Engineer: The target is a CENP-V/GFA domain-containing protein from Pezizales, with this sequence: MSQSLTGTCLCASIHFTLPPTPPIKTMACYCHDCRKNSGGPYQTNAMYPASSVEISDTRSTLKSYTIHNTSSGSPKEKLFCGECGCMLFTKPGHYKGEMVVVKTGMLDGDGMERLGLQAELFTRDRPGFCRPLEGCKQIETMPGK

The starting binder is an antibody Fv: VH: QVQLQQSRAELARPGASVKMSCKASGYTFTDYSMQWVKQRPGQALEWIGYIFAYYGLKKNNQKFKDKATLTADKSSSTAYMQLSSLTSDDSAVYYCARFGAEDDYWGQGTTLTVSS VL: DIVLTQSPAILSVTPGDSVSLSCRASQSIKTNLHWYQQRSHESPRLLITYASTLESGIPSRFSGNGSGTDFTLNINSVETEDFGMYFCQQSKNLSRTFGGGTKLEIK

The two are predicted to dock like this:
Amino acid sequence: MSQSLTGTCLCASIHFTLPPTPPIKTMACYCHDCRKNSGGPYQTNAMYPASSVEISDTRSTLKSYTIHNTSSGSPKEKLFCGECGCMLFTKPGHYKGEMVVVKTGMLDGDGMERLGLQAELFTRDRPGFCRPLEGCKQIETMPGK
Amino acid sequence: QVQLQQSRAELARPGASVKMSCKASGYTFTDYSMQWVKQRPGQALEWIGYIFAYYGLKKNNQKFKDKATLTADKSSSTAYMQLSSLTSDDSAVYYCARFGAEDDYWGQGTTLTVSS
Amino acid sequence: DIVLTQSPAILSVTPGDSVSLSCRASQSIKTNLHWYQQRSHESPRLLITYASTLESGIPSRFSGNGSGTDFTLNINSVETEDFGMYFCQQSKNLSRTFGGGTKLEIK
Repeated sequence: MSQSLTGTCLCASIHFTLPPTPPIKTMACYCHDCRKNSGGPYQTNAMYPASSVEISDTRSTLKSYTIHNTSSGSPKEKLFCGECGCMLFTKPGHYKGEMVVVKTGMLDGDGMERLGLQAELFTRDRPGFCRPLEGCKQIETMPGK
Repeated sequence: QVQLQQSRAELARPGASVKMSCKASGYTFTDYSMQWVKQRPGQALEWIGYIFAYYGLKKNNQKFKDKATLTADKSSSTAYMQLSSLTSDDSAVYYCARFGAEDDYWGQGTTLTVSS
Repeated sequence: DIVLTQSPAILSVTPGDSVSLSCRASQSIKTNLHWYQQRSHESPRLLITYASTLESGIPSRFSGNGSGTDFTLNINSVETEDFGMYFCQQSKNLSRTFGGGTKLEIK
């Protein structure tokens, strides 16, 4: 079966390991927060139970920032490397700390391709230069909205 | 619409075991943990533990480590809790719950009475 | 483990009074504190998340504040349907804990 995927920030001070079980969801999000966080038109995400993601941060470089004005109405914790600035995770307040959303751009090797994407969110905000991804569910805002 | 339907009230003898269920509907069962909470009459809520069905991940309050066993069946969207070696202290209402920031859902409770 | 201590244990008031219920955490939980109401013979009902965010459908006479270790639930002008038990819950870690509760009762 597949080996567990790993990821690192640019400076390699933070390393993480994903469980061999597939993520709950994989998605690309075009919302304005995701644009600012990624520096691109979208952020690619994989959702996992927080307890299933093993994080190594021996130099204590992982920092957090709380985003309060979210579309869900709950605060969202942004987790990033304080040395190199890479954002690795968010923790949506909706799940009260039980879920972590991994930024799949941080995955080593072909990890991003191996996880793929199941859906695109906030497609109403998709820039004209982006085309819908074939095979992905298209959701104008969020599931159920 | 989200619903958590718990199994019927249980009557048990000391030393026995019971297994109660919580059937979820109206949401994707594997997107959330299922939480279990104990409440004796007139007393505080006491967290027992949770299970993430998709991953088989569990965590129990240390107090309940040898008392409560949590399982789930993904195909029927049903969580289970087995209580073993029952004593009168186990007489309580037991809730399942899906915790959320803006959409918290609780089952109706299953009453367990342990008597000789 | 994170211990939540609620005070007072019982609060006797007349409808129309304004009250404050306290929840104190044994260590900092930032704003990871939630308030529940439980009326007799009912399942708990979420009132406030993350210390201060009022849940949809909850009357505006309820409010919450605090961070770190000290948290307060305020009820402005208590109504008869507000009598019952109030619990705080922390979500700082995955080992959820509840406070011992405050019973709000009619004087």

How does it sit on the target?

Analyst: Every structure and every change in binding here is a computer prediction, with no laboratory measurement behind it. Binder residues carry H: or L: for the heavy or light chain, target residues have no prefix, and numbering is sequential along each chain.

The Fv holds two patches. CDR-H2 lays H:Phe52, H:Tyr55 and H:Leu57 on a largely nonpolar surface around Ile24 and Pro49. Both chains surround the target loop from Gly93 to Glu98, where H:Asp104 forms a salt bridge with Lys96 and L:Arg96 forms another with Glu98.

Engineer: The first round is H:Gln35→Arg/L:Leu94→Asn. What happens?

Analyst: Both original residues meet Glu98, the glutamine through a hydrogen bond and the CDR-L3 leucine through packing. The pair ranks far worse than the start, and no reliable bound arrangement emerges. Arginine may be too long here despite its complementary charge, but the two effects cannot be separated.

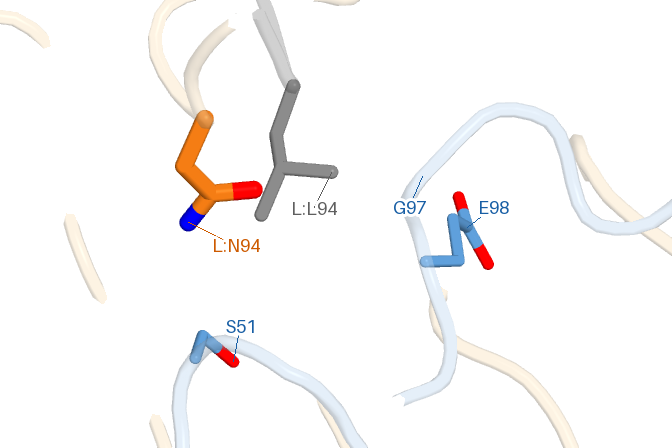
L:Leu94→Asn is shown near Ser51, Gly97 and Glu98, with the old side chain gray, the new one orange and target residues blue. Dashes in these pictures mark polar contacts in a single prediction; the text goes by what most predictions agree on, which may be fewer bonds.

Engineer: What about H:Leu57→Phe?

Analyst: This CDR-H2 leucine rests against Pro49 and the helical Ser52. The change is expected to hurt badly, and the Fv's placement becomes uncertain. Both side chains are hydrophobic, so shape is the likelier problem: a broad, rigid ring may not fit where leucine does.

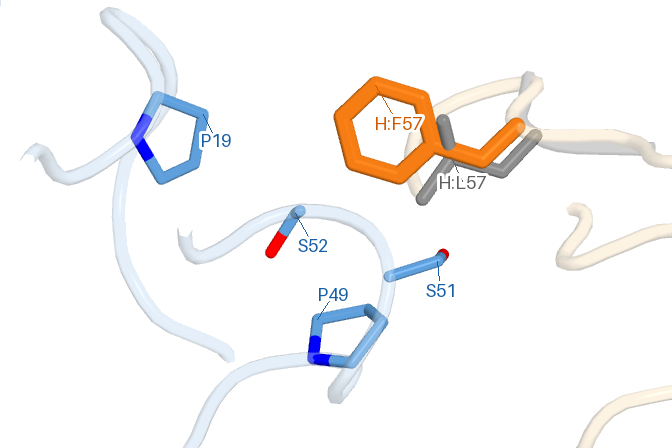
H:Leu57→Phe is shown with Pro19, Pro49, Ser51 and Ser52.

Engineer: And H:Tyr55→Trp, in the same loop?

Analyst: The tyrosine touches Pro19, Thr21, Ile24, Tyr48 and Pro49, and hydrogen-bonds to the backbone of Pro22 and Ile24. Tryptophan ranks far worse, leaving no trustworthy complex to inspect. It is larger and lacks the hydroxyl, so it probably cannot reproduce that combination of close packing and polar bonding.

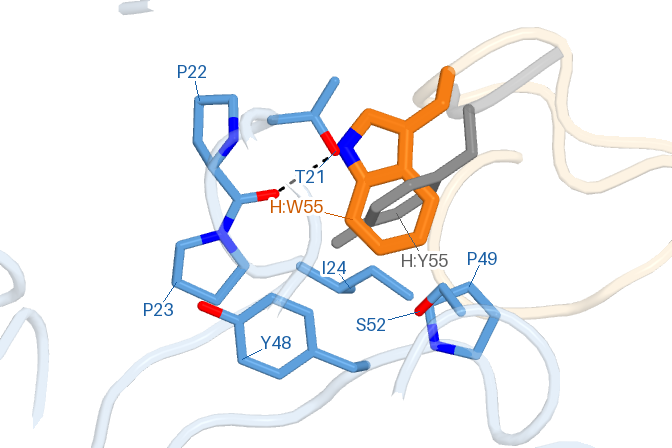
H:Tyr55→Trp is shown among Thr21, Pro22, Ile24, Tyr48 and Pro49.

Engineer: How does L:Tyr50→Trp fare?

Analyst: This CDR-L2 tyrosine lies against Pro75 and Gly93 and hydrogen-bonds to the Gly93 backbone. The variant ranks much worse, and its position on the target is unresolved. A bulkier ring may be hard to accommodate so near the target's main chain.

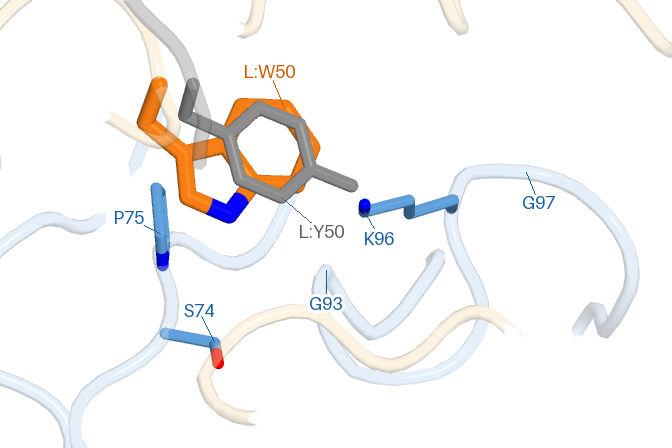
L:Tyr50→Trp is shown beside Ser74, Pro75 and Gly93.

Engineer: Next comes H:Gln35→Lys/H:Tyr54→Met.

Analyst: The glutamine bonds to Glu98, while the CDR-H2 tyrosine leans on Thr21. Together the changes are expected to hurt greatly, and no dependable interface is predicted. A positive charge near Glu98 again seems insufficient, though the methionine could share the blame.

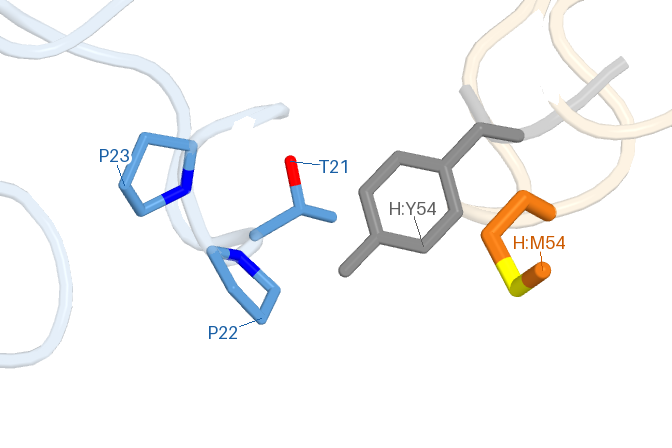
H:Tyr54→Met is shown next to Thr21, Pro22 and Pro23.

Engineer: What does H:Phe99→Leu/H:Ala101→Leu do in CDR-H3?

Analyst: The phenylalanine only grazes Lys96. The alanine packs against His94, and their backbones share a hydrogen bond. This pair also ranks far worse, without a credible docked structure. Leucine might crowd His94, or losing the ring might remove support for the binder's loop. The start remains the best design so far.

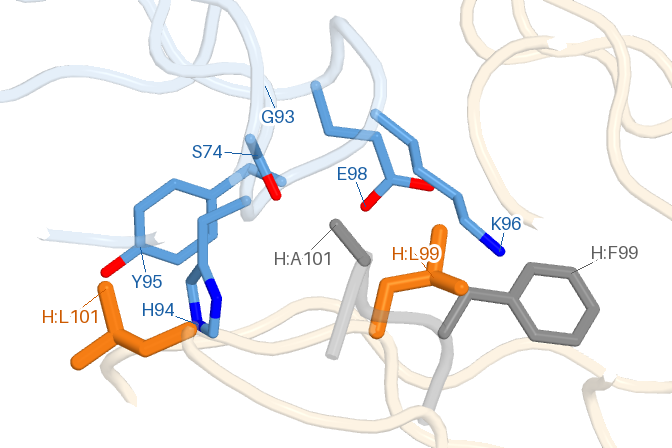
H:Phe99→Leu/H:Ala101→Leu is laid onto the earlier design's pose, near His94, Tyr95 and Lys96.

Engineer: What about H:Tyr54→Ile?

Analyst: That replaces the tyrosine resting on Thr21. It ranks better and is carried forward as the best design so far. Isoleucine packs against Ile24 instead, and a compact aliphatic side chain plausibly suits that nonpolar neighbor. The gain comes even though H:Tyr55 loses its packing with Ile24 and Tyr48, and the framework residue L:Tyr36 loses its hydrogen bond to Lys96.

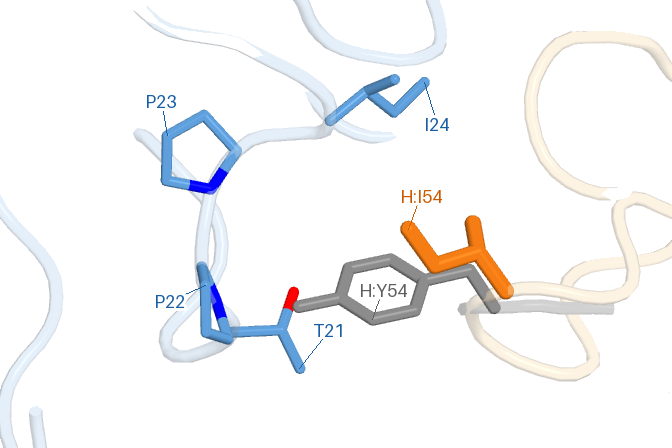
H:Tyr54→Ile is shown along Thr21, Pro22, Pro23 and Ile24.

Engineer: On that design, how does H:Glu102→Leu do?

Analyst: This CDR-H3 glutamate bonds to Ser74 and His94 in the starting design, but now only brushes His94. The ranking is essentially unchanged, so the change is not kept. Leucine finds a contact with Gly73, yet the position appears to depend little on either that packing or the negative charge.

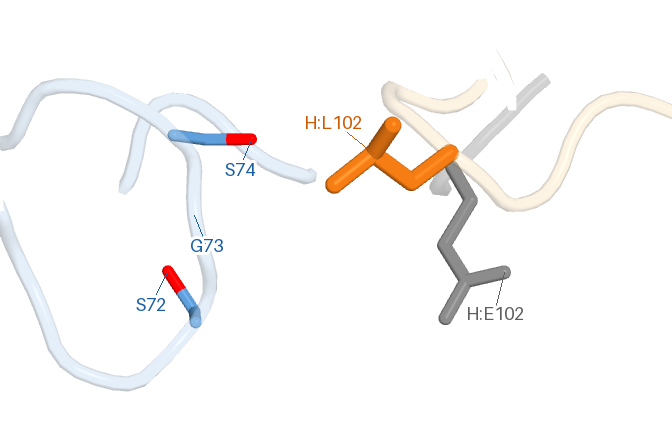
H:Glu102→Leu is shown by Ser72, Gly73 and Ser74.

Engineer: And H:Asp31→Pro?

Analyst: The aspartate, in CDR-H1, makes a salt bridge with Lys25. Proline is expected to hurt severely, and the prediction settles on no clear binding mode. It removes the charge and also restricts the backbone, either of which could be responsible.

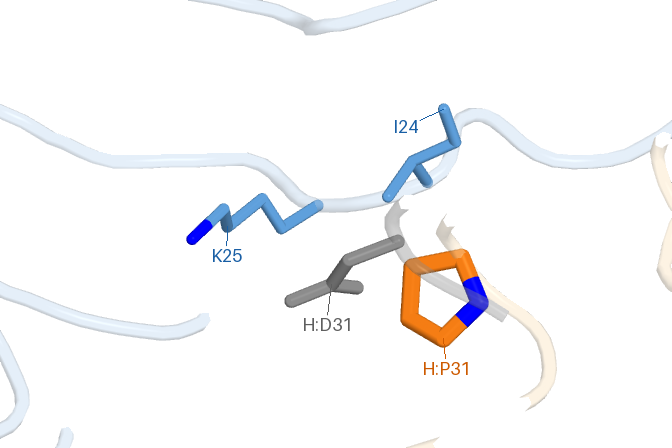
H:Asp31→Pro is shown with Ile24 and Lys25.

Engineer: This round has H:Gln35→Tyr by itself.

Analyst: The glutamine still hydrogen-bonds to Glu98, and replacing it ranks far worse. Tyrosine makes only glancing contact there. The H:Ser33 backbone gains a bond to Glu98, but H:Tyr32 stops packing against His94, H:Ile54 leaves Ile24, and H:Tyr50 loses a bond to Ser51. Such scattered losses suggest that a large residue here shifts the whole interface, which would also fit the arginine and lysine rounds.

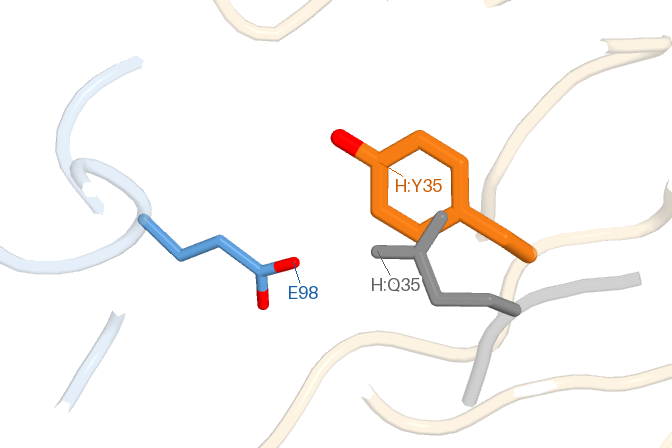
H:Gln35→Tyr is shown with Glu98.

Engineer: What comes of H:Asp104→Trp?

Analyst: This is the CDR-H3 aspartate paired with Lys96. The design ranks much worse and cannot be placed on the target with any certainty. Tryptophan probably deprives the lysine of its countercharge while crowding the space around it.

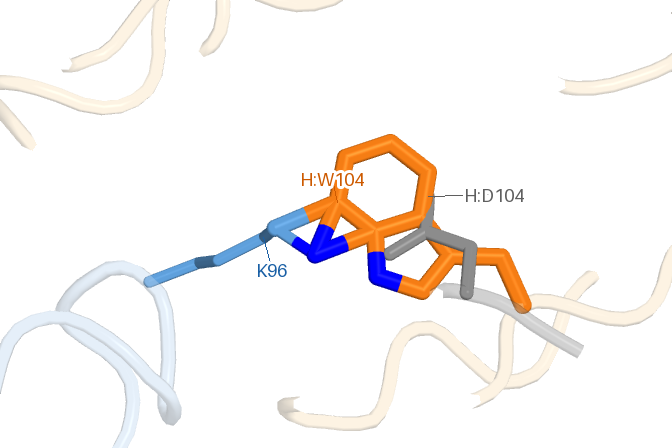
H:Asp104→Trp is shown with Lys96.

Engineer: How about H:Ala101→Val?

Analyst: In the best design so far, the alanine holds His94 through their backbone hydrogen bond. Valine ranks worse. It keeps that bond and packs against His94, which also gains a bond from H:Asp103. However, H:Tyr32 loses both its bond and its packing with His94, and H:Ile54 loses Ile24. Extra bulk seems to displace neighboring contacts, as the earlier leucine might too.

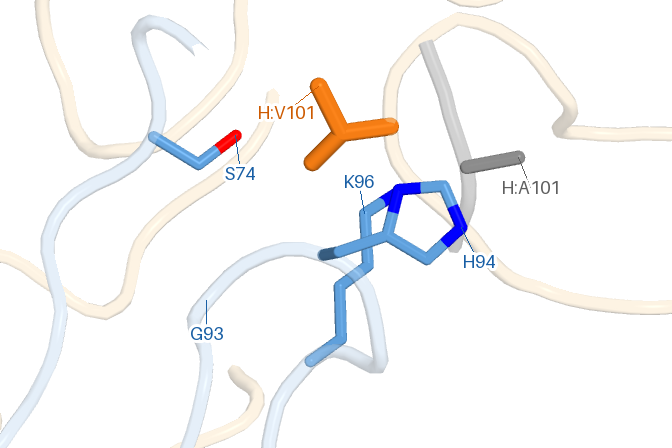
H:Ala101→Val is shown among Ser74, Gly93, His94 and Lys96.

Engineer: And L:Leu94→Lys?

Analyst: The leucine now touches both Ser51 and Glu98. Lysine is expected neither to help nor to hurt, so leucine stays. The lysine retains the Ser51 contact but forms no salt bridge with Glu98. Elsewhere, H:Glu102 gains a bond to the Ser74 backbone while H:Tyr50 loses its bond to Ser51, perhaps an even trade.

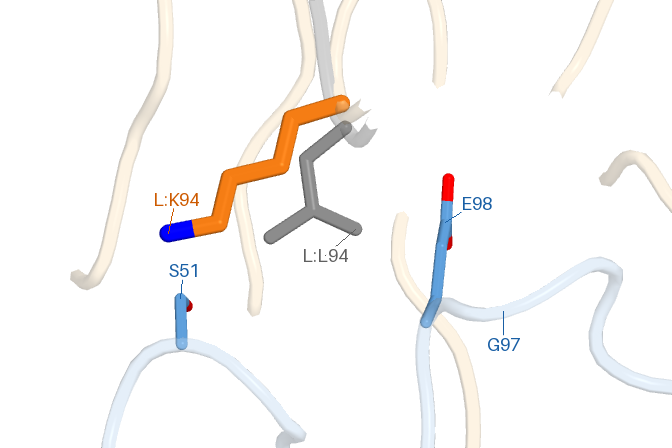
L:Leu94→Lys is shown near Ser51, Gly97 and Glu98.

Engineer: What does H:Gly100→Leu do?

Analyst: This CDR-H3 glycine has only marginal contact with His94 and Lys96 at this stage. The change is expected to help, and it joins H:Ile54 in the best design so far. Leucine packs against His94 and Tyr95, and its backbone bonds to Lys96. H:Asp31 gains contact with Ile24 and L:Tyr36 recovers its bond to Lys96, although H:Tyr32 lets go of His94. The side chain likely fills space that glycine leaves empty beside the two target rings.

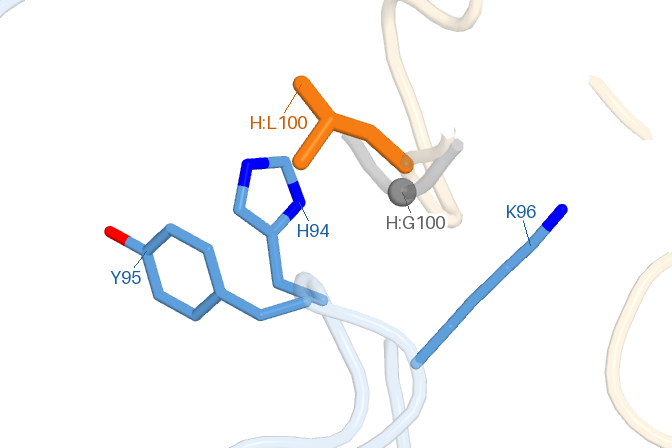
H:Gly100→Leu is shown beside His94, Tyr95 and Lys96.

Engineer: Next is H:Ile54→Arg/L:Thr53→Lys.

Analyst: By now the isoleucine has no consistent target contact, and the CDR-L2 threonine just skims Gly73. The pair ranks better, and both changes are kept. Arginine packs against Ile24 and hydrogen-bonds to the Pro23 backbone, while lysine rests on Gly73. H:Phe52 and H:Tyr55 also pick up packing with Ile24, and the tyrosine bonds to its backbone.

Against that, the salt bridge from H:Asp31 to Lys25 disappears, as do the bonds from H:Tyr50 to Ser51 and from H:Leu100 to Lys96. Longer side chains may reach these target loops more easily, but neither change can be credited alone.

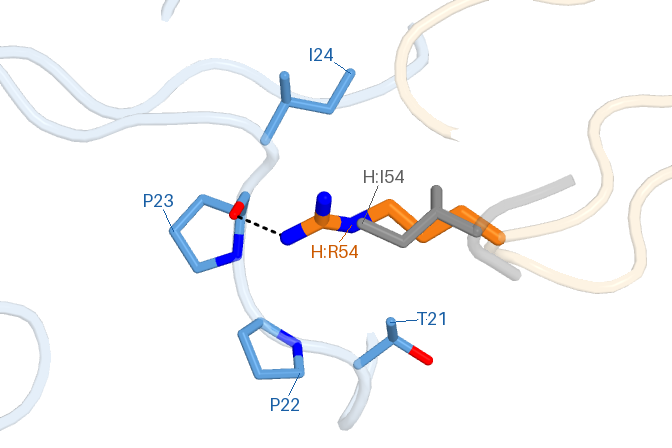
H:Ile54→Arg is shown along Thr21, Pro22, Pro23 and Ile24.

Engineer: And H:Phe52→Ile/L:Tyr50→Met?

Analyst: The phenylalanine contacts Ile24, Pro49 and Met99. The tyrosine covers Ser74, Pro75 and Gly93 and still bonds to the Gly93 backbone. Replacing both ranks far worse, with no convincing complex. Removing an aromatic ring from each patch may loosen both, though either change could dominate.

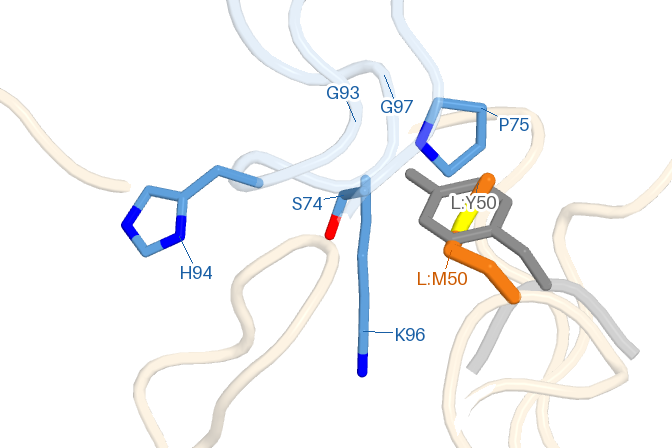
L:Tyr50→Met is laid onto the earlier design's pose, near Ser74, Pro75 and Gly93.

Engineer: Which design is best overall?

Analyst: The one carrying H:Tyr54→Arg/H:Gly100→Leu/L:Thr53→Lys relative to the start. It ranks far better than the starting design, and its interface is predicted with confidence.

Its sequence is: VH: QVQLQQSRAELARPGASVKMSCKASGYTFTDYSMQWVKQRPGQALEWIGYIFARYGLKKNNQKFKDKATLTADKSSSTAYMQLSSLTSDDSAVYYCARFLAEDDYWGQGTTLTVSS VL: DIVLTQSPAILSVTPGDSVSLSCRASQSIKTNLHWYQQRSHESPRLLITYASKLESGIPSRFSGNGSGTDFTLNINSVETEDFGMYFCQQSKNLSRTFGGGTKLEIK

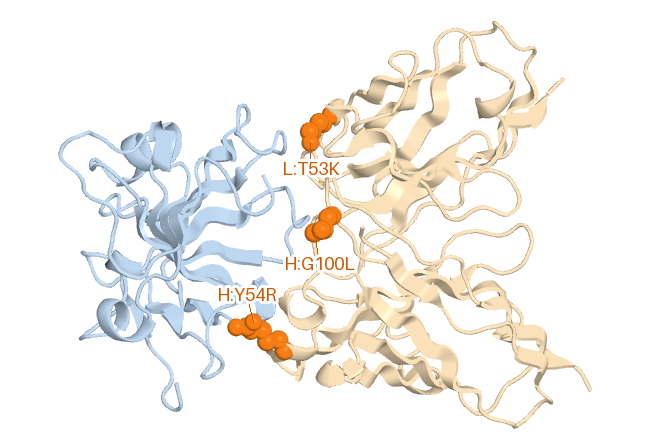
The whole final complex is shown with the target pale blue, the binder pale orange and the side chains that differ from the start as orange spheres.

Engineer: So what does this target want from a binder?

Analyst: The predictions favor a close fit on two patches. Around Ile24 and Pro49, they favor aromatic rings at H:Phe52 and H:Tyr55, with leucine at H:57. At H:54, isoleucine ranks above tyrosine, and arginine reaching the Pro23 backbone is favored when accompanied by lysine at L:53.

On the other patch, they favor leucine at H:100 against His94 and Tyr95, a small alanine at H:101, and tyrosine at L:50 against Gly93. Lys96 is held by the negative charge of H:Asp104, with L:His34, L:Tyr36, L:Ser91 and L:Arg96 around it, while H:Ser33 hydrogen-bonds to Glu98. Glutamine remains preferred at H:35, even though its own bond to Glu98 is absent from the final model. H:102 and L:94 each tolerate a very different side chain.

The predictions disfavor tryptophan at H:55, L:50 or H:104, added bulk at H:35, H:57 or H:101, and proline at H:31. Where added size is expected to help binding, it replaces residues that make little contact, and enlarging those already well seated generally ranks worse.